Substitutions in a helical minibinder against a cyanobacterial barstar

The binder covers a largely helical surface of barstar, the inhibitor of the ribonuclease barnase, here from Cyanophyceae. One side of this surface is rich in acidic residues, while the other mixes small hydrophobic side chains with polar ones. All complexes described here are computational models, and every binding outcome is a prediction drawn from them rather than a measurement.

Target sequence: MNNILATLQGDREPGIYTITGDLALDELIAACEERHFKLFVIEGDRIASKSDFLRESSQVMNFPDYFGANWDGFEECLTDLEWLPANGYVVLYLHPEHFATAQPDDWAVLISILRSAVEQWKDTESPLFVFLQPHPSSSIEFEKL

Starting binder sequence: SREERRELMERFRRHVPKHPKQILFILEEIEEYEEEGDAEGRFMVRINRMRLRAAIRRFVRMIFRFAEMAREIRRGGRFHDGRDRDRRRDDR

Co-folded model of the target and the binder:
Amino acid sequence: MNNILATLQGDREPGIYTITGDLALDELIAACEERHFKLFVIEGDRIASKSDFLRESSQVMNFPDYFGANWDGFEECLTDLEWLPANGYVVLYLHPEHFATAQPDDWAVLISILRSAVEQWKDTESPLFVFLQPHPSSSIEFEKL
Amino acid sequence: SREERRELMERFRRHVPKHPKQILFILEEIEEYEEEGDAEGRFMVRINRMRLRAAIRRFVRMIFRFAEMAREIRRGGRFHDGRDRDRRRDDR
Repeated sequence: MNNILATLQGDREPGIYTITGDLALDELIAACEERHFKLFVIEGDRIASKSDFLRESSQVMNFPDYFGANWDGFEECLTDLEWLPANGYVVLYLHPEHFATAQPDDWAVLISILRSAVEQWKDTESPLFVFLQPHPSSSIEFEKL
Repeated sequence: SREERRELMERFRRHVPKHPKQILFILEEIEEYEEEGDAEGRFMVRINRMRLRAAIRRFVRMIFRFAEMAREIRRGGRFHDGRDRDRRRDDR
């Protein structure tokens, strides 16, 4: 948990990270509110497809009516976010292994989009951080916090 | 109004740099996946070629949309983010 808070304070660059320890969601919520960050929590328990992910993420991020429910629309909306102005953006994706296992090709597309979005927001006034919390037995690995 | 034009230009400045970064990222990924050459690499090359076209289209559309909104502000009209809803194919 302390590594997550330090990351949001600027001790690490924006990026995609794997959370391997205990997550105190209440502390993350409070830290984001204190910093005027928008926190997006994606519950992955029932996300096993591209369609599931696009539906859930569009609701969580309040995507506008022009969202076309495809990867191009997701990529466009994720790098816009003008309807949710903030000093930073945090995506917390819980249980991502269900999607990653069920549809590995679409999972690779999602990860590419997330990496691109992190780069596009980097060096702006509103960086994007992505935290993945897979089950400990999962093979999903990004830089661990 | 002058305030409206200033706000429009600030929005433009926030978003313009992202598009060349996105396009470059996609081009670099195409090159990387072509070097891999396996089935996942071939799939990602195909997907990234479609993403590249979409990224270029979005950049051009953004430029024209900002120009349109600026013209509407000069006319004294209430401007709208008049993006059309875009139906996207599932295979993109």

The 92-residue binder meets the target through its first two helices. Each design is built from, and compared with, the best so far, called the reference, which is initially the starting binder.

The first design carries N48F in the binder's second helix, where Asn48 only grazes target Ser112. The substitution is predicted to weaken binding and is dropped. Phe48 packs against target Val109 and Ser112, but binder Phe43 loses Val109, Met44 loses Ala108 and Val109, and binder Glu40 comes near the like charge of target Asp105. The ring seems to gain its contacts by displacing neighbors that already fit.

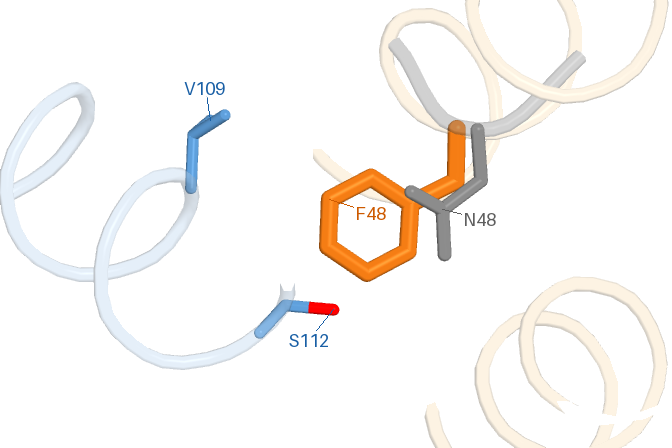
N48F beside target Val109 and Ser112, with the old side chain in gray, the new one in orange and target residues in blue. Throughout, dashed lines are the polar contacts of just the one model drawn; the text follows the consensus of the predictions, so the two can differ.

The next design combines H15K and I47V. In the first helix, His15 lies against target Asp80 and Glu82 and hydrogen-bonds to the latter; in the second, Ile47 rests on target Val109. The modelled interaction gets stronger, and this design becomes the reference. Lys15 forms salt bridges with Asp80 and Glu82, binder Arg11 replaces Arg14 as a partner of Glu82, and Val47 still touches Val109. Lysine suits this acidic patch, but the comparison cannot divide the credit between the substitutions.

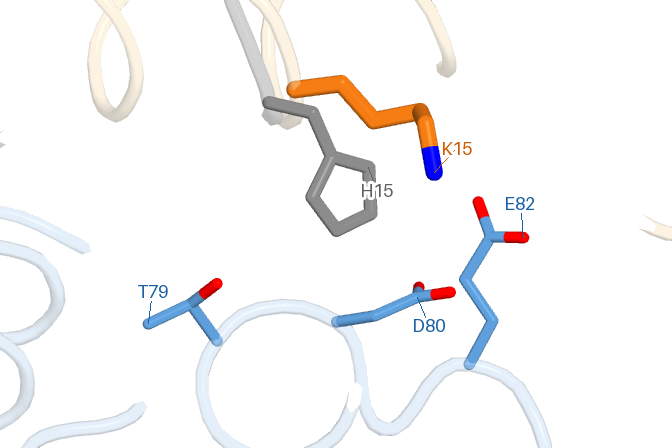
H15K with target Thr79, Asp80 and Glu82.

K15E and R51M are made together. Lys15 pairs with target Asp80 and Glu82, while Arg51, in the second helix, forms a salt bridge with target Glu75 and a hydrogen bond with Ser112. The calculation strongly disfavors the pair, and the reference stands. No reliable binding arrangement emerges. Glutamate would face acidic residues and methionine cannot replace arginine's polar bonds, so either could be responsible.

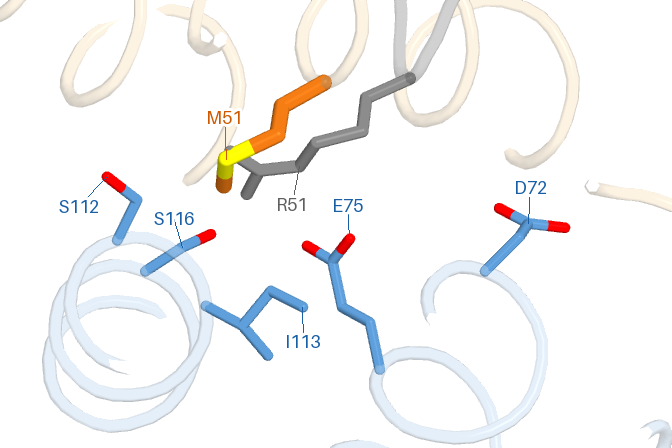
R51M with target Glu75, Ser112 and Ile113 among the surrounding residues.

Q22L is paired with D91R. Gln22, in the first helix, packs against and hydrogen-bonds to target Glu75 and Gln120, whereas Asp91, in the third, has no lasting target contact. The predicted effect is strongly negative, and neither is kept. The binder's placement becomes uncertain. A branched, nonpolar leucine may fit poorly between these polar residues, although D91R cannot be excluded as a cause.

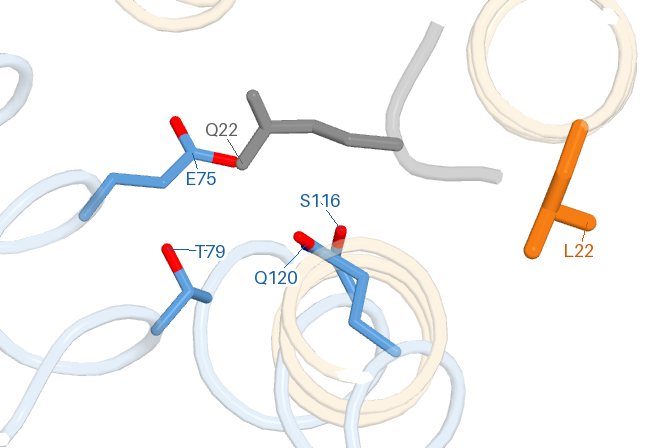
Q22L, superposed on the earlier design's pose, near target Glu75 and Gln120.

K15H restores histidine in place of the lysine that bridges to target Asp80 and Glu82. Predicted binding is essentially unchanged, and the reference retains lysine. His15 recovers its original contacts, and binder Arg14 takes Glu82 back from Arg11. Because this design differs from the start only by I47V, the earlier gain probably owes more to valine than to lysine. The contacts do not explain why, since isoleucine and valine both touch target Val109.

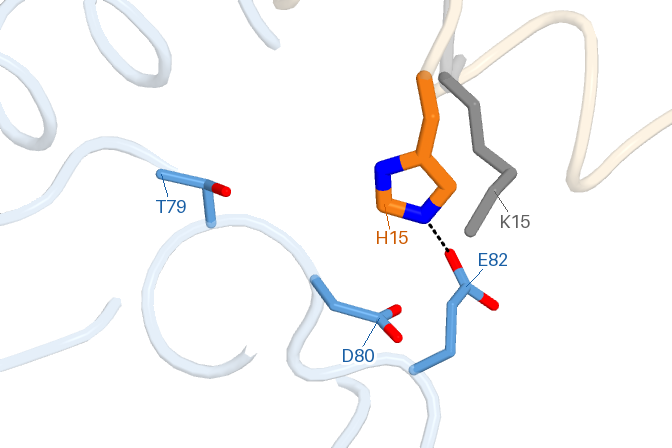
K15H with target Thr79, Asp80 and Glu82.

Another design introduces K21N and R88K. Lys21, in the first helix, lies against target Glu119 and Gln120 and hydrogen-bonds to the Glu119 backbone; Arg88, in the third, has no regular partner on the target. The modelled interface deteriorates sharply, so both are discarded. Asn21 bonds to target Asp123 instead, and Lys88 makes no stable contact. Losing lysine's reach and charge near an acidic stretch is the likelier cause, though it is not tested alone.

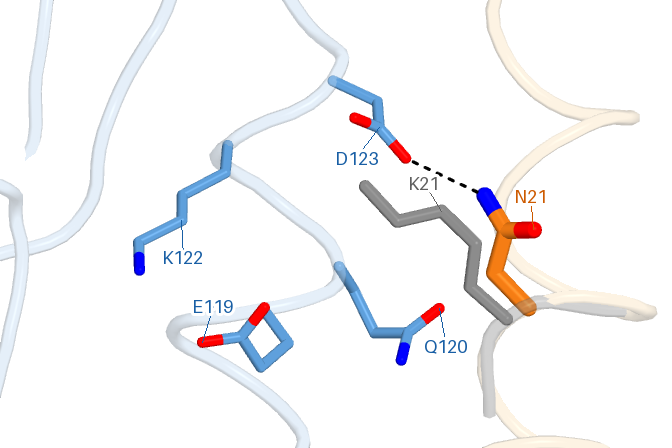
K21N with target Glu119, Gln120, Lys122 and Asp123.

R85W replaces a third-helix arginine that has no persistent contact with the target. The calculation shows no clear preference, and the reference is retained. Trp85 packs against target Tyr66, outside the main site, but this peripheral contact apparently adds little.

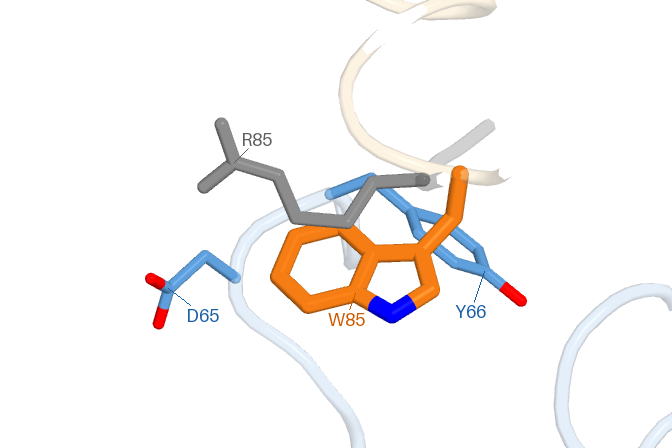
R85W near target Asp65 and Tyr66.

D86E lengthens the neighboring binder residue, Asp86, which also does not engage the target. The predicted effect is neutral, and the substitution is not adopted. Glu86 likewise finds no partner, as might be expected when the same charge is kept away from the interface.

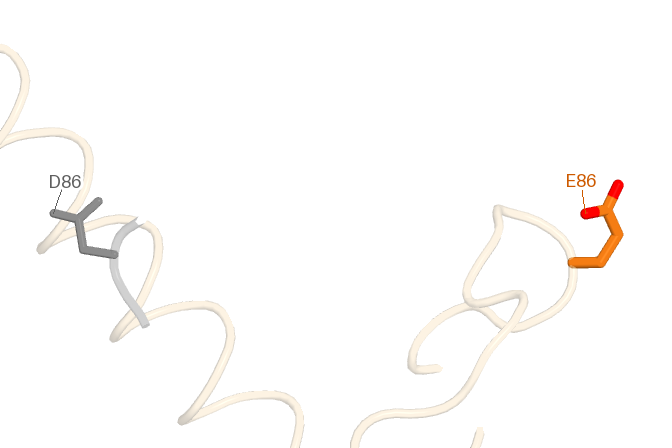
D86E, with the old binder superposed on the new pose and no target residue close enough to draw.

Q22G removes the binder side chain that packs against and hydrogen-bonds to target Glu75 and Gln120. It is predicted to strengthen binding, and the design becomes the new reference. Gly22 only brushes target Ser116 and Gln120, and binder Lys21 loses its bond to the Glu119 backbone. These losses do not explain the gain, and glycine usually destabilizes helices. One possibility, consistent with the result for the leucine-containing design, is that the site is crowded and the helix settles better without a side chain there.

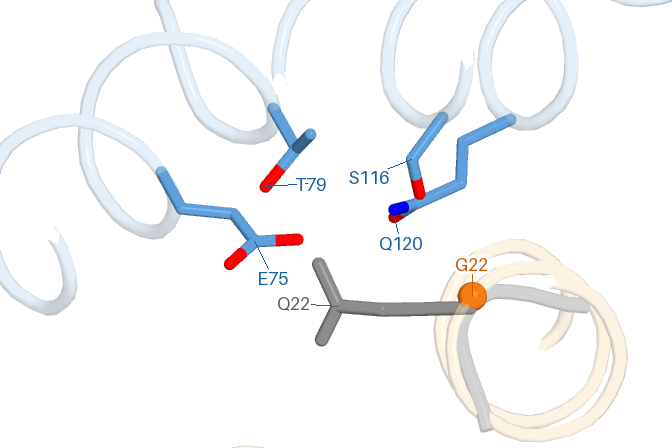
Q22G with target Glu75, Thr79, Ser116 and Gln120.

F25R and R51E alter both contacting helices. Phe25 lies on target Arg115 and Ser116, and Arg51 bonds to target Glu75 and Ser112. The modelled interaction gets much weaker, and the pair is rejected. No dependable pose is found. Each substitution could set like charges together, Arg25 with Arg115 and Glu51 with Glu75. Neither is isolated, but both designs that replace Arg51 lack a well-defined complex.

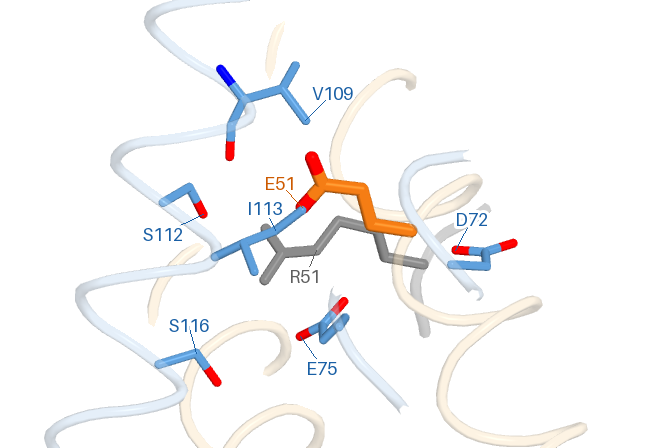
R51E, superposed on the earlier design's pose, near target Asp72, Glu75 and Ser112.

K18R is combined with N48F. Lys18, in the first helix, hydrogen-bonds to the backbone of target Thr79 and packs against Gln120 and Trp121, while Asn48 lies at the edge of target Ser112. The combination is disfavored by the calculation and is not kept. Arg18 preserves lysine's contacts. Phe48 again meets Val109 and Ser112 as binder Phe43 and Met44 lose packing and Glu40 approaches target Asp105. This repeats the pattern of N48F alone, which makes phenylalanine the probable cause.

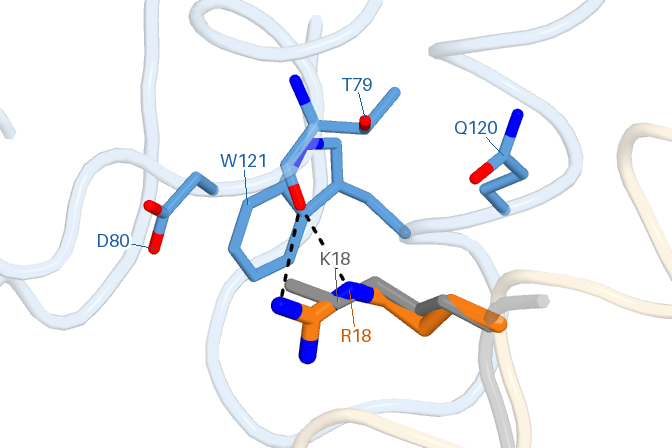
K18R with target Thr79, Asp80, Gln120 and Trp121.

K18R next appears with M50S. Lys18 touches target Thr79, Gln120 and Trp121, whereas Met50, in the second helix, has no consistent target contact. Predicted binding weakens greatly, leaving the reference in place. The model yields no trustworthy placement. Since Arg18 kept its contacts in the preceding design, suspicion falls on Ser50. Methionine may support the binder's own fold, which a small polar residue with lower helix propensity would do less well.

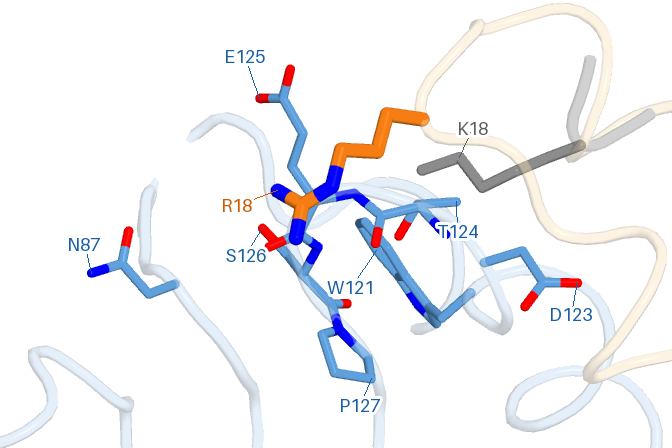
K18R, superposed on the earlier design's pose, with target residues including Trp121, Asp123 and Thr124.

K18Q and F25L both fall in the first helix, replacing the lysine that reaches target Thr79, Gln120 and Trp121 and the ring that covers target Arg115 and Ser116. The predicted effect is large and negative, and both are dropped. Gln18 touches Gln120 and Thr124 but loses Thr79 and Trp121, while Leu25 lies against Ser116 and Glu119. Binder Lys15 gains a bond to the Asp80 backbone but loses its salt bridge with Glu82, and Lys21 and Arg51 lose hydrogen bonds to the Lys122 backbone and Ser112, respectively. Such widespread changes suggest a shift in how the binder sits, attributable to either substitution or both.

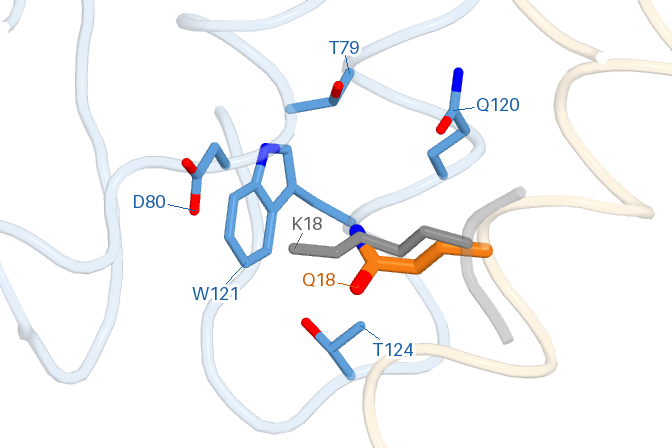
K18Q with target Thr79, Gln120, Trp121 and Thr124.

D81F changes a residue far along the binder's second helix that has no sustained contact with the target. The modelled interaction is about as strong as before, so the reference stays. Phe81 does not engage the target either, and binder Arg11 loses some packing against Glu82. The ring presumably has no target surface within reach.

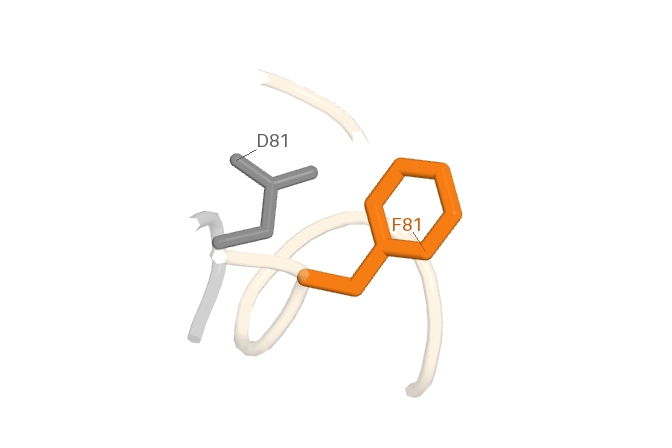
D81F, with no target residue close enough to draw.

M50S is then paired with H80D. Both binder residues, Met50 and His80, lie in the second helix without steady contacts to the target. The modelled interface deteriorates severely, and neither substitution is carried forward. Again the complex is poorly defined, which lost contacts cannot explain. The recurrence with M50S supports a structural role for Met50, although each design containing it also carries another substitution.

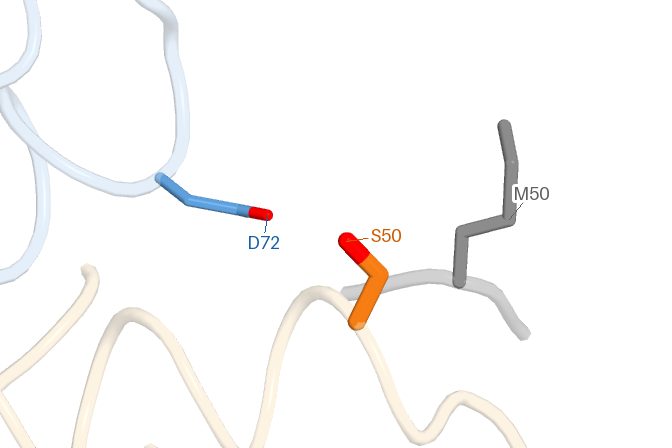
M50S, superposed on the earlier design's pose, near target Asp72.

R11H and K18H place histidines in the first helix. Arg11 packs against target Glu82 and forms a salt bridge with it, and Lys18 links the target's Thr79 backbone with Gln120 and Trp121. The pair is predicted to weaken binding and is set aside. His11 makes only a hydrogen bond to Glu82, while His18 keeps Gln120 and Trp121 but loses Thr79. Binder Phe25 gains contact with target Glu119. Shorter and mostly uncharged, histidine probably substitutes imperfectly at one or both positions.

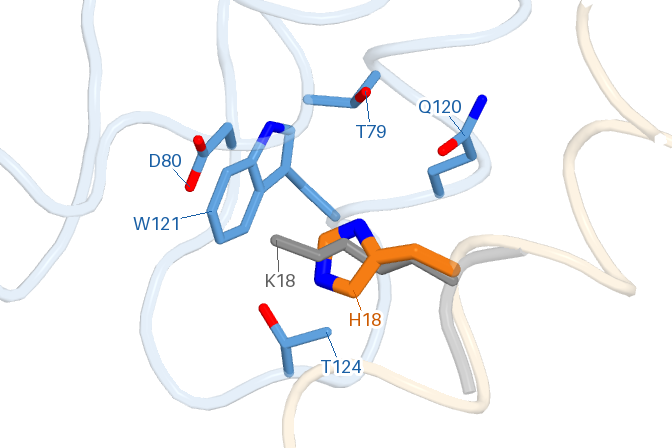
K18H with target Thr79, Gln120 and Trp121.

The best design overall carries H15K, Q22G and I47V. It is predicted to bind much more strongly than the starting binder, and its interface is modelled with confidence.

Final binder sequence: SREERRELMERFRRKVPKHPKGILFILEEIEEYEEEGDAEGRFMVRVNRMRLRAAIRRFVRMIFRFAEMAREIRRGGRFHDGRDRDRRRDDR

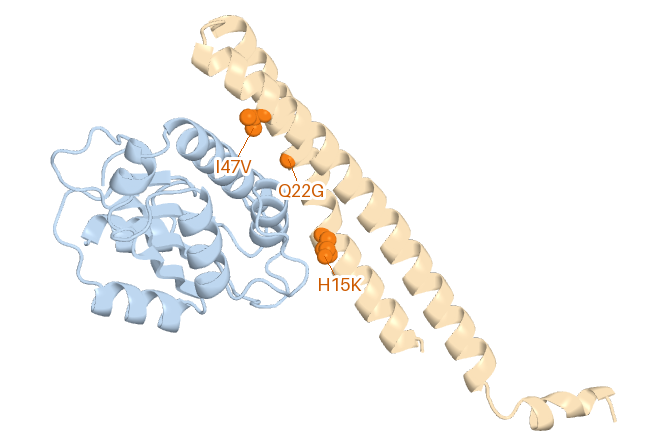
The final complex, with the target in pale blue, the binder in pale orange and side chains that differ from the start as orange spheres.

Against this target, the predictions favor long, positively charged side chains along the acidic surface. Binder Arg11 and Lys15 meet target Glu82 and Asp80, with histidine about as good at position 15. Arg51 pairs with Glu75, and Arg58 and Arg61, which were never varied, meet Glu76. Lys18 reaches the Thr79 backbone while lying against Gln120 and Trp121, contacts that arginine also makes, and Lys21 reaches the backbone just beyond Gln120.

Elsewhere, the predictions favor close packing without added bulk: Phe25 over target Arg115 and Ser116, Phe43, Met44 and the smaller Val47 around target Val109, and glycine at position 22. They disfavor phenylalanine at 48 and, on the evidence of paired substitutions, shorter residues at 18 and 21, replacement of Phe25 or Arg51, and acidic residues facing the target's carboxylates. Met50 appears worth keeping despite its lack of steady target contact, while the substitutions tried at binder positions 81, 85 and 86 offer no predicted benefit.